# Reading a Nanobody Interface on a MoaD/ThiS Family Protein

## The target surface and the starting contacts

The binder covers a patch made of one face of a helix and the loop that precedes it. The target is a MoaD/ThiS family protein from *Caldinitratiruptor microaerophilus*. Its helix offers E30, T33, V34, G37 and L38, a mostly greasy strip with an acidic residue at one end. Beside it lie L20, at the end of a strand, and the loop residues S21, E23, S24 and P25. The patch therefore asks for two things at once: nonpolar side chains over the helix and positive charge near E23 and E30.

Target: MVIRLHGDLARAAGEHTARLSLESPLTVREVVTVLRGLYPGLGVGLDGRAGRVVVLRNRLPCLLDDPVTDGDLLDLIPEEP

The binder is a nanobody, numbered here sequentially along the chain, not by an antibody scheme.

Starting binder: QVQLVESGGGLVQAGGSLRLSCAASGFTSRILGMAWYRQAPGKEREWVAAIFLGVRQTKYADSVKGRFTISRDNAKNTVYLQMNSLKPEDTAVYYCYVQSRDEYWGQGTQVTVSA

In silico complex, binder last:
Amino acid sequence: MVIRLHGDLARAAGEHTARLSLESPLTVREVVTVLRGLYPGLGVGLDGRAGRVVVLRNRLPCLLDDPVTDGDLLDLIPEEP
Amino acid sequence: QVQLVESGGGLVQAGGSLRLSCAASGFTSRILGMAWYRQAPGKEREWVAAIFLGVRQTKYADSVKGRFTISRDNAKNTVYLQMNSLKPEDTAVYYCYVQSRDEYWGQGTQVTVSA
Repeated sequence: MVIRLHGDLARAAGEHTARLSLESPLTVREVVTVLRGLYPGLGVGLDGRAGRVVVLRNRLPCLLDDPVTDGDLLDLIPEEP
Repeated sequence: QVQLVESGGGLVQAGGSLRLSCAASGFTSRILGMAWYRQAPGKEREWVAAIFLGVRQTKYADSVKGRFTISRDNAKNTVYLQMNSLKPEDTAVYYCYVQSRDEYWGQGTQVTVSA
């Protein structure tokens, strides 16, 4: 799957795009948690707290407990400054 | 209750090898990642290596790449750190870390590398 990091998230991660190969079904929340581990600079703002980050799945709003597949595109957009 | 049990630390000469183990038990939520951190005397705790569950990803600190290997045994909820070509600067307390819904830390195991 492909995850696009927007705004300050890209700066904190050091790149604009993360690519993950899923071995099992994960939720959006679980993918965000894995990203925090892969990019330690993302610790703030990606902990799954409500209203901190907008997540789009395949360019549509999604819920943190929604399932994701290896073919999905996620956009992580920081909440309005 | 959640428990992390580290083992495998000890004293070894430079150039030697050690294998650390961390057995995780008592988790009610999915384990998403397991990692090793270390803390040398007078220094801050630093990240060493991580393995992620549900994805095919491992990650290493630059200082240990090519020398350390993280692996897991999913049946036992156990993570291993194979440490080869050890150097005196690898001397530290090594902590197991588990990420699920919450973060969990082990009590640490001492690794000492003599010149």

In the starting model, CDR2 did most of the work. F52 lay against V34, G37 and L38, while R56 formed a salt bridge with E23. The backbones of G54 and R56 hydrogen-bonded to the loop, and Q57 and K59 rested on L20 and L38. From CDR1, R30 paired with E30 and L32 covered E30 and T33. CDR3 added Q99 against T33 and a salt bridge from E103 to R36. R72, in the framework, also paired with E23.

Both the structures and the effects of the mutations described below were computed with a structure prediction model; nothing was measured. Each trial was compared with the template, meaning the best design up to that point.

## The CDR3 loop and the start of CDR2

Trial 1 made the mutation S100A in CDR3. It was predicted to be neutral, and the template stayed as it was. S100 had only grazed the target's T33, and A100 made no steady contact at all. Removing a small hydroxyl that did little at the interface would be expected to change little.

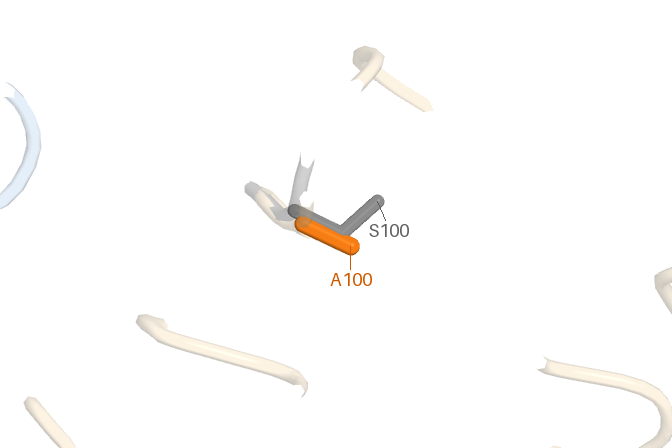
Close-up of S100A, with the old side chain in gray and the new one in orange (target residues, where drawn, are blue); no target residue is close enough to be drawn. Dashes in these pictures mark polar contacts in a single prediction; a bond that most other predictions lack is treated as absent in the text.

Trial 2 made the mutation L53P in CDR2, beside F52. It was predicted to be beneficial, and P53 was carried forward in the template. Neither L53 nor P53 steadily touched the target, so direct contact does not explain the result. The differences appeared nearby: R56 now lay against S21, and the side chain of Q57 hydrogen-bonded to the backbone of S21. Proline is more rigid than leucine and may have favored a better loop shape, but that is only an inference.

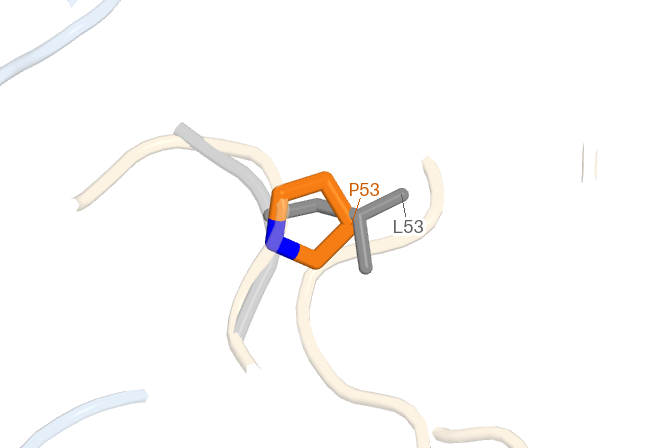
Close-up of L53P; no target residue is close enough to be drawn.

## CDR1 and CDR2 over the helix

Trial 3 made the mutation L32E in CDR1. The modelled interaction got weaker, so L32 was kept. In the template, L32 covered E30 and T33. E32 gained a hydrogen bond to T33 but lost its packing against E30. A likely reason is that the mutation replaced a greasy side chain with a negative one close to the target's own acidic E30.

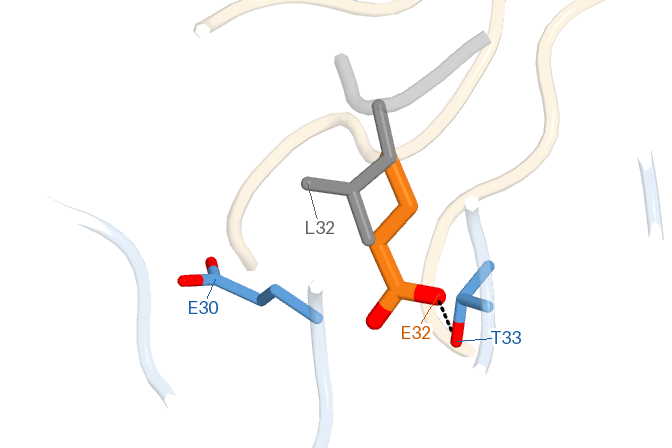
Close-up of L32E, with target residues E30 and T33.

Trial 4 made the mutation T58I, toward the end of CDR2. Predicted affinity was about the same, and the template did not change. T58 had made only slight contact with L38, and I58 made none that was steady. Other contacts shifted in both directions: L32 reached V34, while G54 lost its backbone hydrogen bond with S24 and R56 lost its contacts with S21. These changes may have offset one another, though the contacts alone cannot show that.

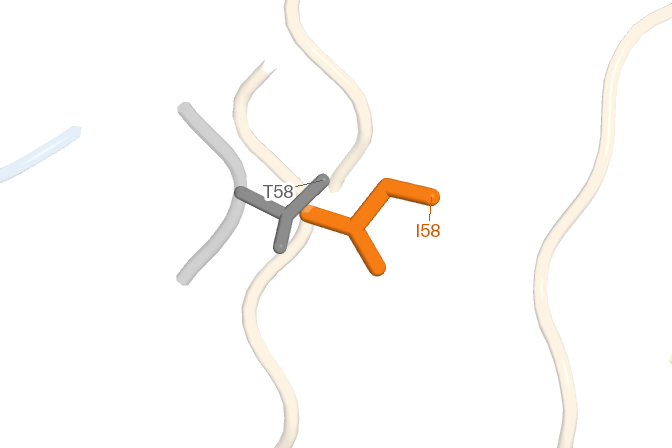
Close-up of T58I; no target residue is close enough to be drawn.

Trial 5 made the mutation F52L, at the center of CDR2. It was predicted to be deleterious, and F52 stayed. The phenylalanine had covered V34, G37 and L38; L52 still met V34 and L38 but no longer G37. R56 also lost its contact with S21, although Q57 gained a hydrogen bond to the backbone of R19. Leucine is nonpolar too, but it is smaller and has no aromatic ring, so it probably covered this surface less fully.

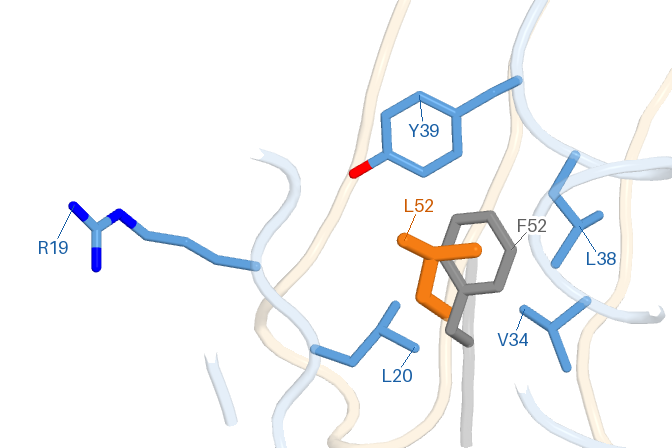
Close-up of F52L, with the old binder laid onto the new pose and target residues R19, L20, V34, L38 and Y39.

## Position 54 beside the target loop

Trial 6 made the mutation G54P in CDR2. The design was predicted to bind more tightly, and P54 joined P53 in the template. G54 had used its backbone to hydrogen-bond with E23 and S24. P54 kept the bond with E23, lost the one with S24, and laid its ring against L26. L32 also reached V34, while R56 and Q57 gave up some contacts with S21 and L20. The new nonpolar contact with L26, which glycine has no side chain to make, may have contributed to the gain.

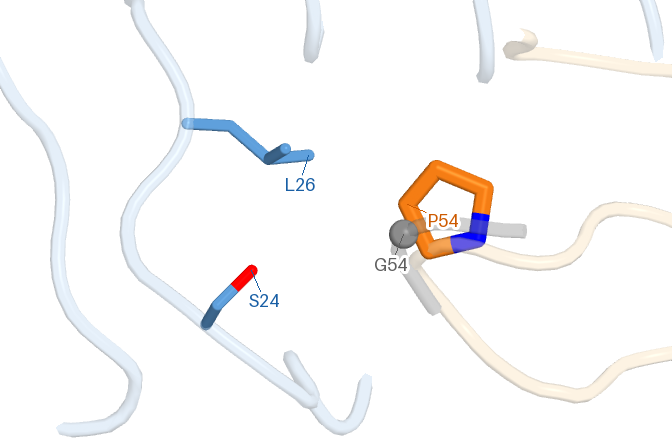
Close-up of G54P, with target residues S24 and L26.

Trial 7 made the mutation P54V at the same position. This one was expected to hurt, so P54 remained. V54 kept both the backbone hydrogen bond with E23 and the contact with L26; the recorded loss was elsewhere, where L32 no longer touched V34. The contacts at position 54 therefore do not explain the drop. They do show that touching L26 was not enough to match proline, whose rigidity may also matter.

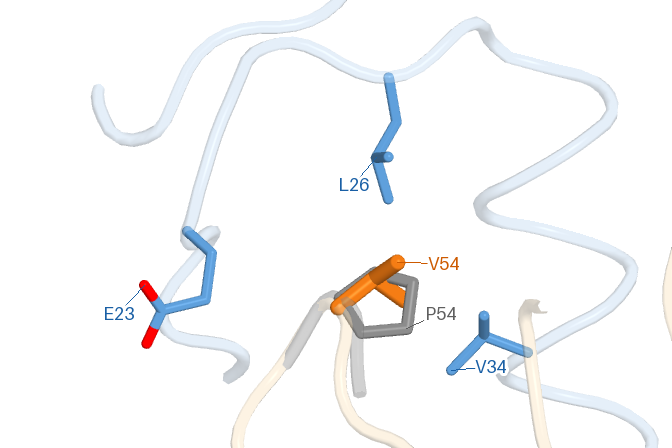
Close-up of P54V, with target residues E23, L26 and V34.

## CDR3, CDR1 and the middle of CDR2

Trial 8 made the mutation R101Y in CDR3. The prediction was neutral, and R101 was retained. The arginine had no steady contact with the target, and Y101 only brushed against R29. So slight a new contact gives little reason to expect a change.

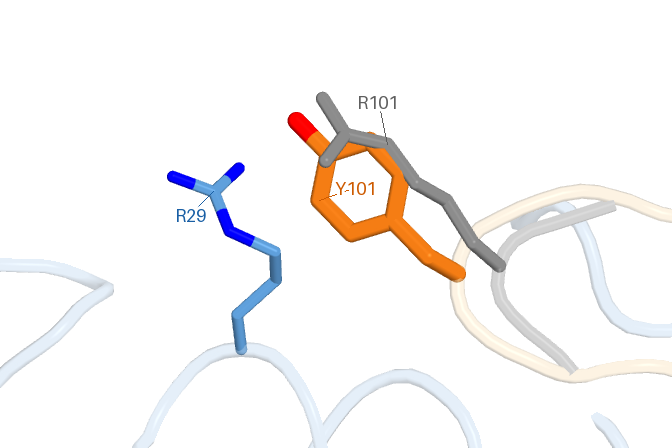
Close-up of R101Y, with target residue R29.

Trial 9 made the mutation L32I, returning to CDR1. The modelled interaction weakened, and the template kept L32. Both residues lay against E30, T33 and V34, but with I32 in place F52 lost its contact with V34. Leucine and isoleucine are equally greasy and similar in size, so the difference may come from where the side chain branches. The contacts at position 32 do not settle the matter.

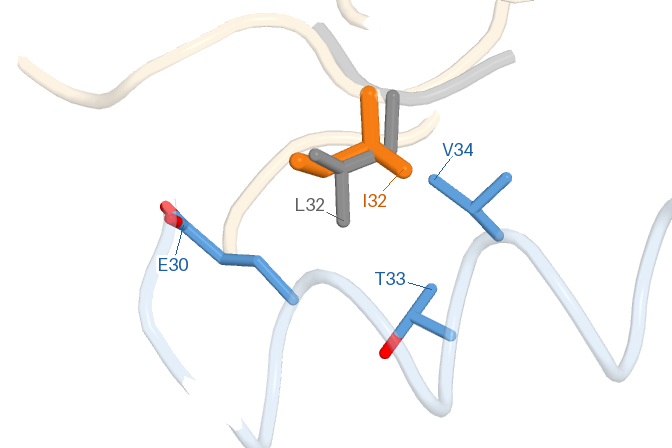
Close-up of L32I, with target residues E30, T33 and V34.

Trial 10 made the mutation V55Y, in the middle of CDR2. Predicted affinity was far lower, and V55 was kept. In the template, V55 sat against L20 and V34. With Y55 the model no longer settled on a trustworthy arrangement of the two proteins, so individual contacts should not be read from it. The simplest inference is one of size: tyrosine is much bulkier than valine and may not fit the space between those residues.

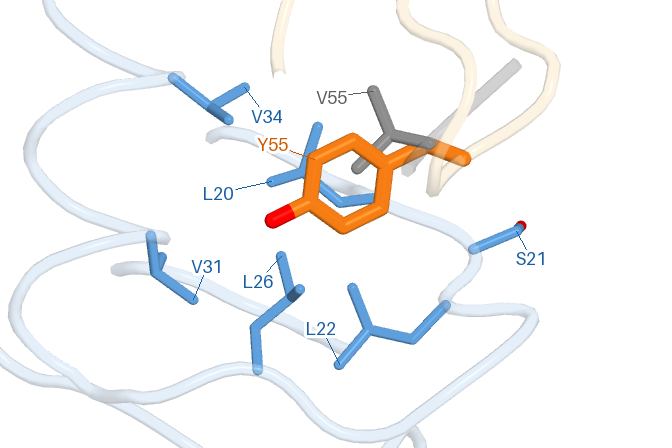
Close-up of V55Y, with target residues L20, S21, L22, L26, V31 and V34.

Trial 11 made the mutation F52T, again at the center of CDR2. The interaction was predicted to become much weaker, so F52 stayed in place. T52 still touched V34 and L38 but lost G37, and L32 lost V34. New contacts by V55 with S21 and L22, and by K59 with Y39, did not make up for this. Threonine is small and partly polar, which suits a greasy surface less well than a large aromatic ring.

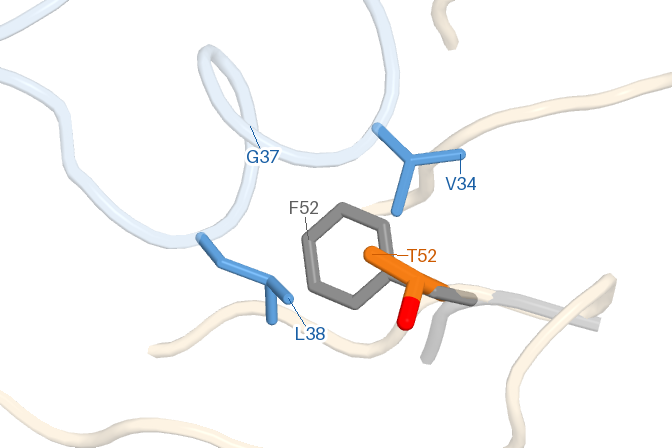
Close-up of F52T, with target residues V34, G37 and L38.

## Charge and packing along CDR2

Trial 12 made the mutation R56K. It was predicted to make no real difference, and R56 was left in the template. Both side chains lay against E23 and formed a salt bridge with it. Since arginine and lysine are both long and positively charged, the shared charge probably accounts for the similar result.

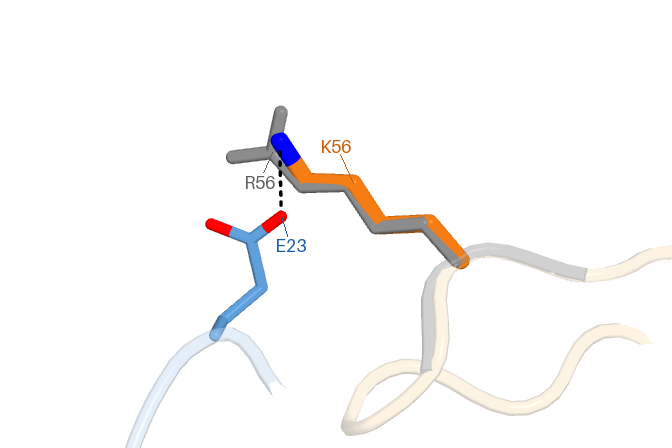
Close-up of R56K, with target residue E23.

Trial 13 made the mutation F52L once more, now in a template carrying P53 and P54. It was again predicted to be deleterious, and F52 was kept. This time L52 held G37 and L38 but lost V34, while P54 picked up a contact with V34. The contact that went missing differed from the earlier test, but the swap was the same: a smaller side chain for an aromatic one. That remains the likelier reason.

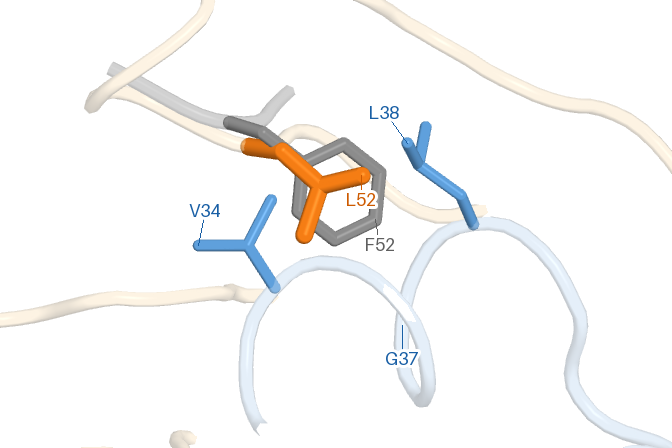
Close-up of F52L in the later template, with target residues V34, G37 and L38.

Trial 14 made the mutation Q57I. The change was expected to help, and I57 entered the template. Both Q57 and I57 lay against L38, and F52 lost its contact with V34, so a tally of contacts would not have predicted a gain. The chemistry offers a plausible reason: isoleucine is nonpolar and suits a leucine neighbor better than glutamine's polar amide does.

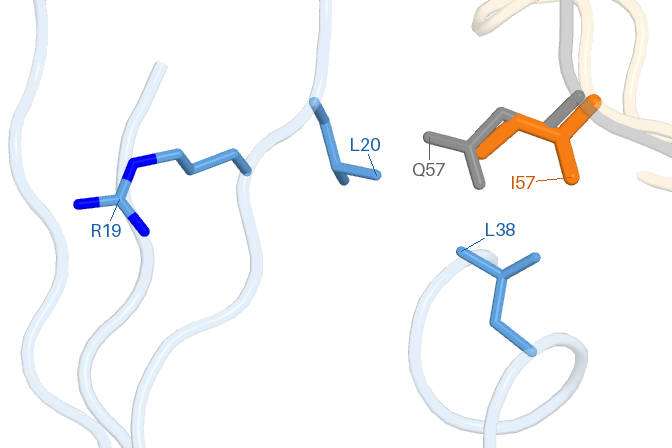
Close-up of Q57I, with target residues R19, L20 and L38.

## The aromatic position and the CDR1 loop

Trial 15 made the mutation F52Y. Predicted affinity barely moved, and the template kept F52. Y52 still covered G37 and L38, and its side chain added a hydrogen bond to the backbone of G37. Meanwhile, K59 lost its packing against L38. Tyrosine preserved the aromatic ring, which probably explains why it was tolerated.

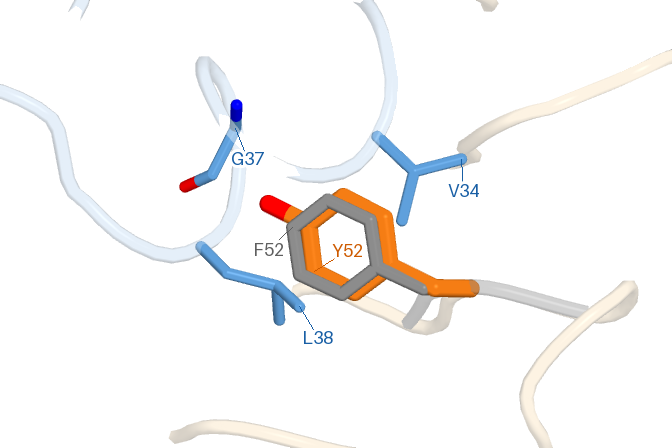
Close-up of F52Y, with target residues V34, G37 and L38.

Trial 16 made the mutation F52S. It was predicted to be strongly deleterious, so F52 was retained. S52 touched only L38. The disturbance spread: R30 lost its salt bridge with E30, V55 lost V34, and K59 lost a hydrogen bond to the backbone of L38. New contacts, including W47 with P40 and I57 with L20, did not compensate. A small polar side chain leaves most of the space once filled by the ring empty.

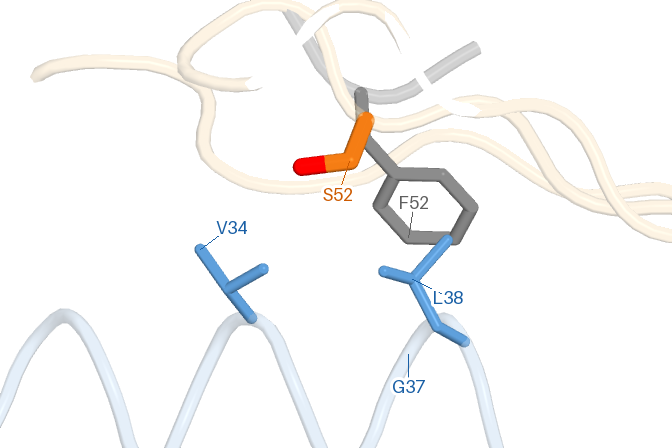
Close-up of F52S, with target residues V34, G37 and L38.

Trial 17 made the mutation R30K in CDR1. The outcome was predicted to be neutral, and R30 stayed. R30 had hydrogen-bonded to S24 and to the backbone of P25, rested on L26, and paired with E30. K30 kept the hydrogen bond to P25 and the salt bridge but lost S24 and L26. Keeping the positive charge beside E30 may have been enough to hold the prediction steady.

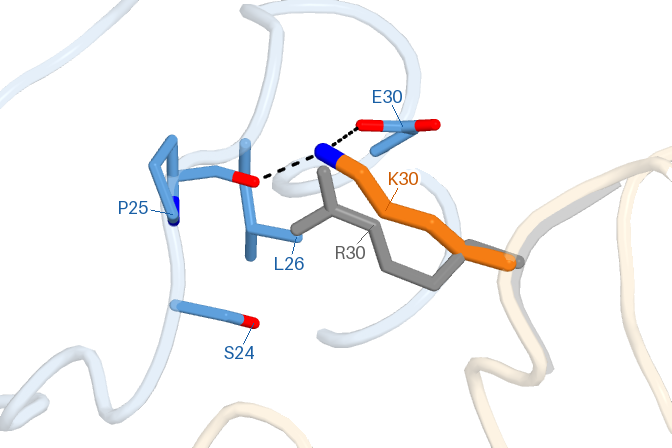
Close-up of R30K, with target residues S24, P25, L26 and E30.

Trial 18 made the mutation G33E in CDR1. The design was predicted to bind more tightly, and E33 was added to the template. G33 had no steady contact with the target, and E33 came only marginally close to G37. Elsewhere, K59 lost its packing against L38, and R101 sat near R29, a pairing of like charges that would not normally help. The contacts do not explain this gain.

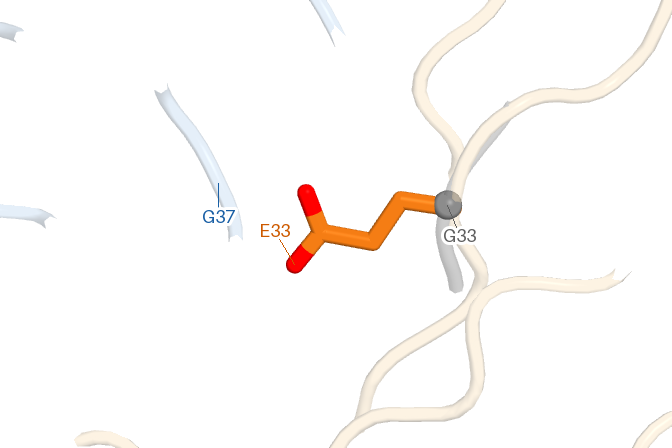
Close-up of G33E, with target residue G37.

## The finished interface

The best design was the one reached with G33E. It combined G33E/L53P/G54P/Q57I and was predicted to bind far more tightly than the starting binder.

Final binder: QVQLVESGGGLVQAGGSLRLSCAASGFTSRILEMAWYRQAPGKEREWVAAIFPPVRITKYADSVKGRFTISRDNAKNTVYLQMNSLKPEDTAVYYCYVQSRDEYWGQGTQVTVSA

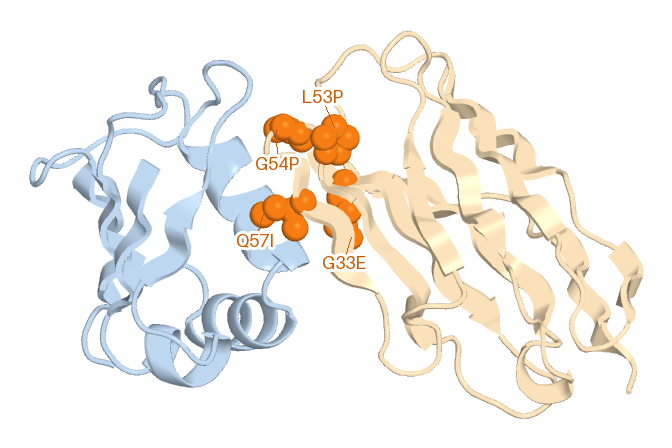
The whole final complex, with the target in pale blue, the binder in pale orange, and the side chains that differ from the start shown as orange spheres.

## What this target wants from a binder

The predictions favor a large aromatic side chain at binder position 52, over G37 and L38 of the target helix. Phenylalanine and tyrosine were about equal, leucine was worse in both templates tested, and threonine and serine were far worse. At position 32, leucine was favored over both isoleucine and glutamate, so a greasy side chain alone was not enough. Valine was far better than tyrosine at position 55, near L20 and V34, which argues against bulk there.

Positive charge suits the acidic residues. Arginine and lysine performed alike at position 56, facing E23, and at position 30, facing E30. No uncharged or negative residue was tried at either place, so the need for charge is a reasonable inference, not something the trials tested.

Proline was favored at position 54, over both glycine and valine, and at position 53, over leucine. Isoleucine was favored over glutamine at position 57, beside L38. Glutamate was favored over glycine at position 33, though without a clear contact to explain it. Changes at positions 58, 100 and 101, which had little or no contact with the target, made little predicted difference.

Overall, the predictions favor keeping the aromatic anchor and the positive charges, matching nonpolar side chains to the helix, and avoiding small or polar residues at position 52 and a bulky one at position 55. They also show the limits of reading contacts: some predicted gains came from residues that hardly touched the target.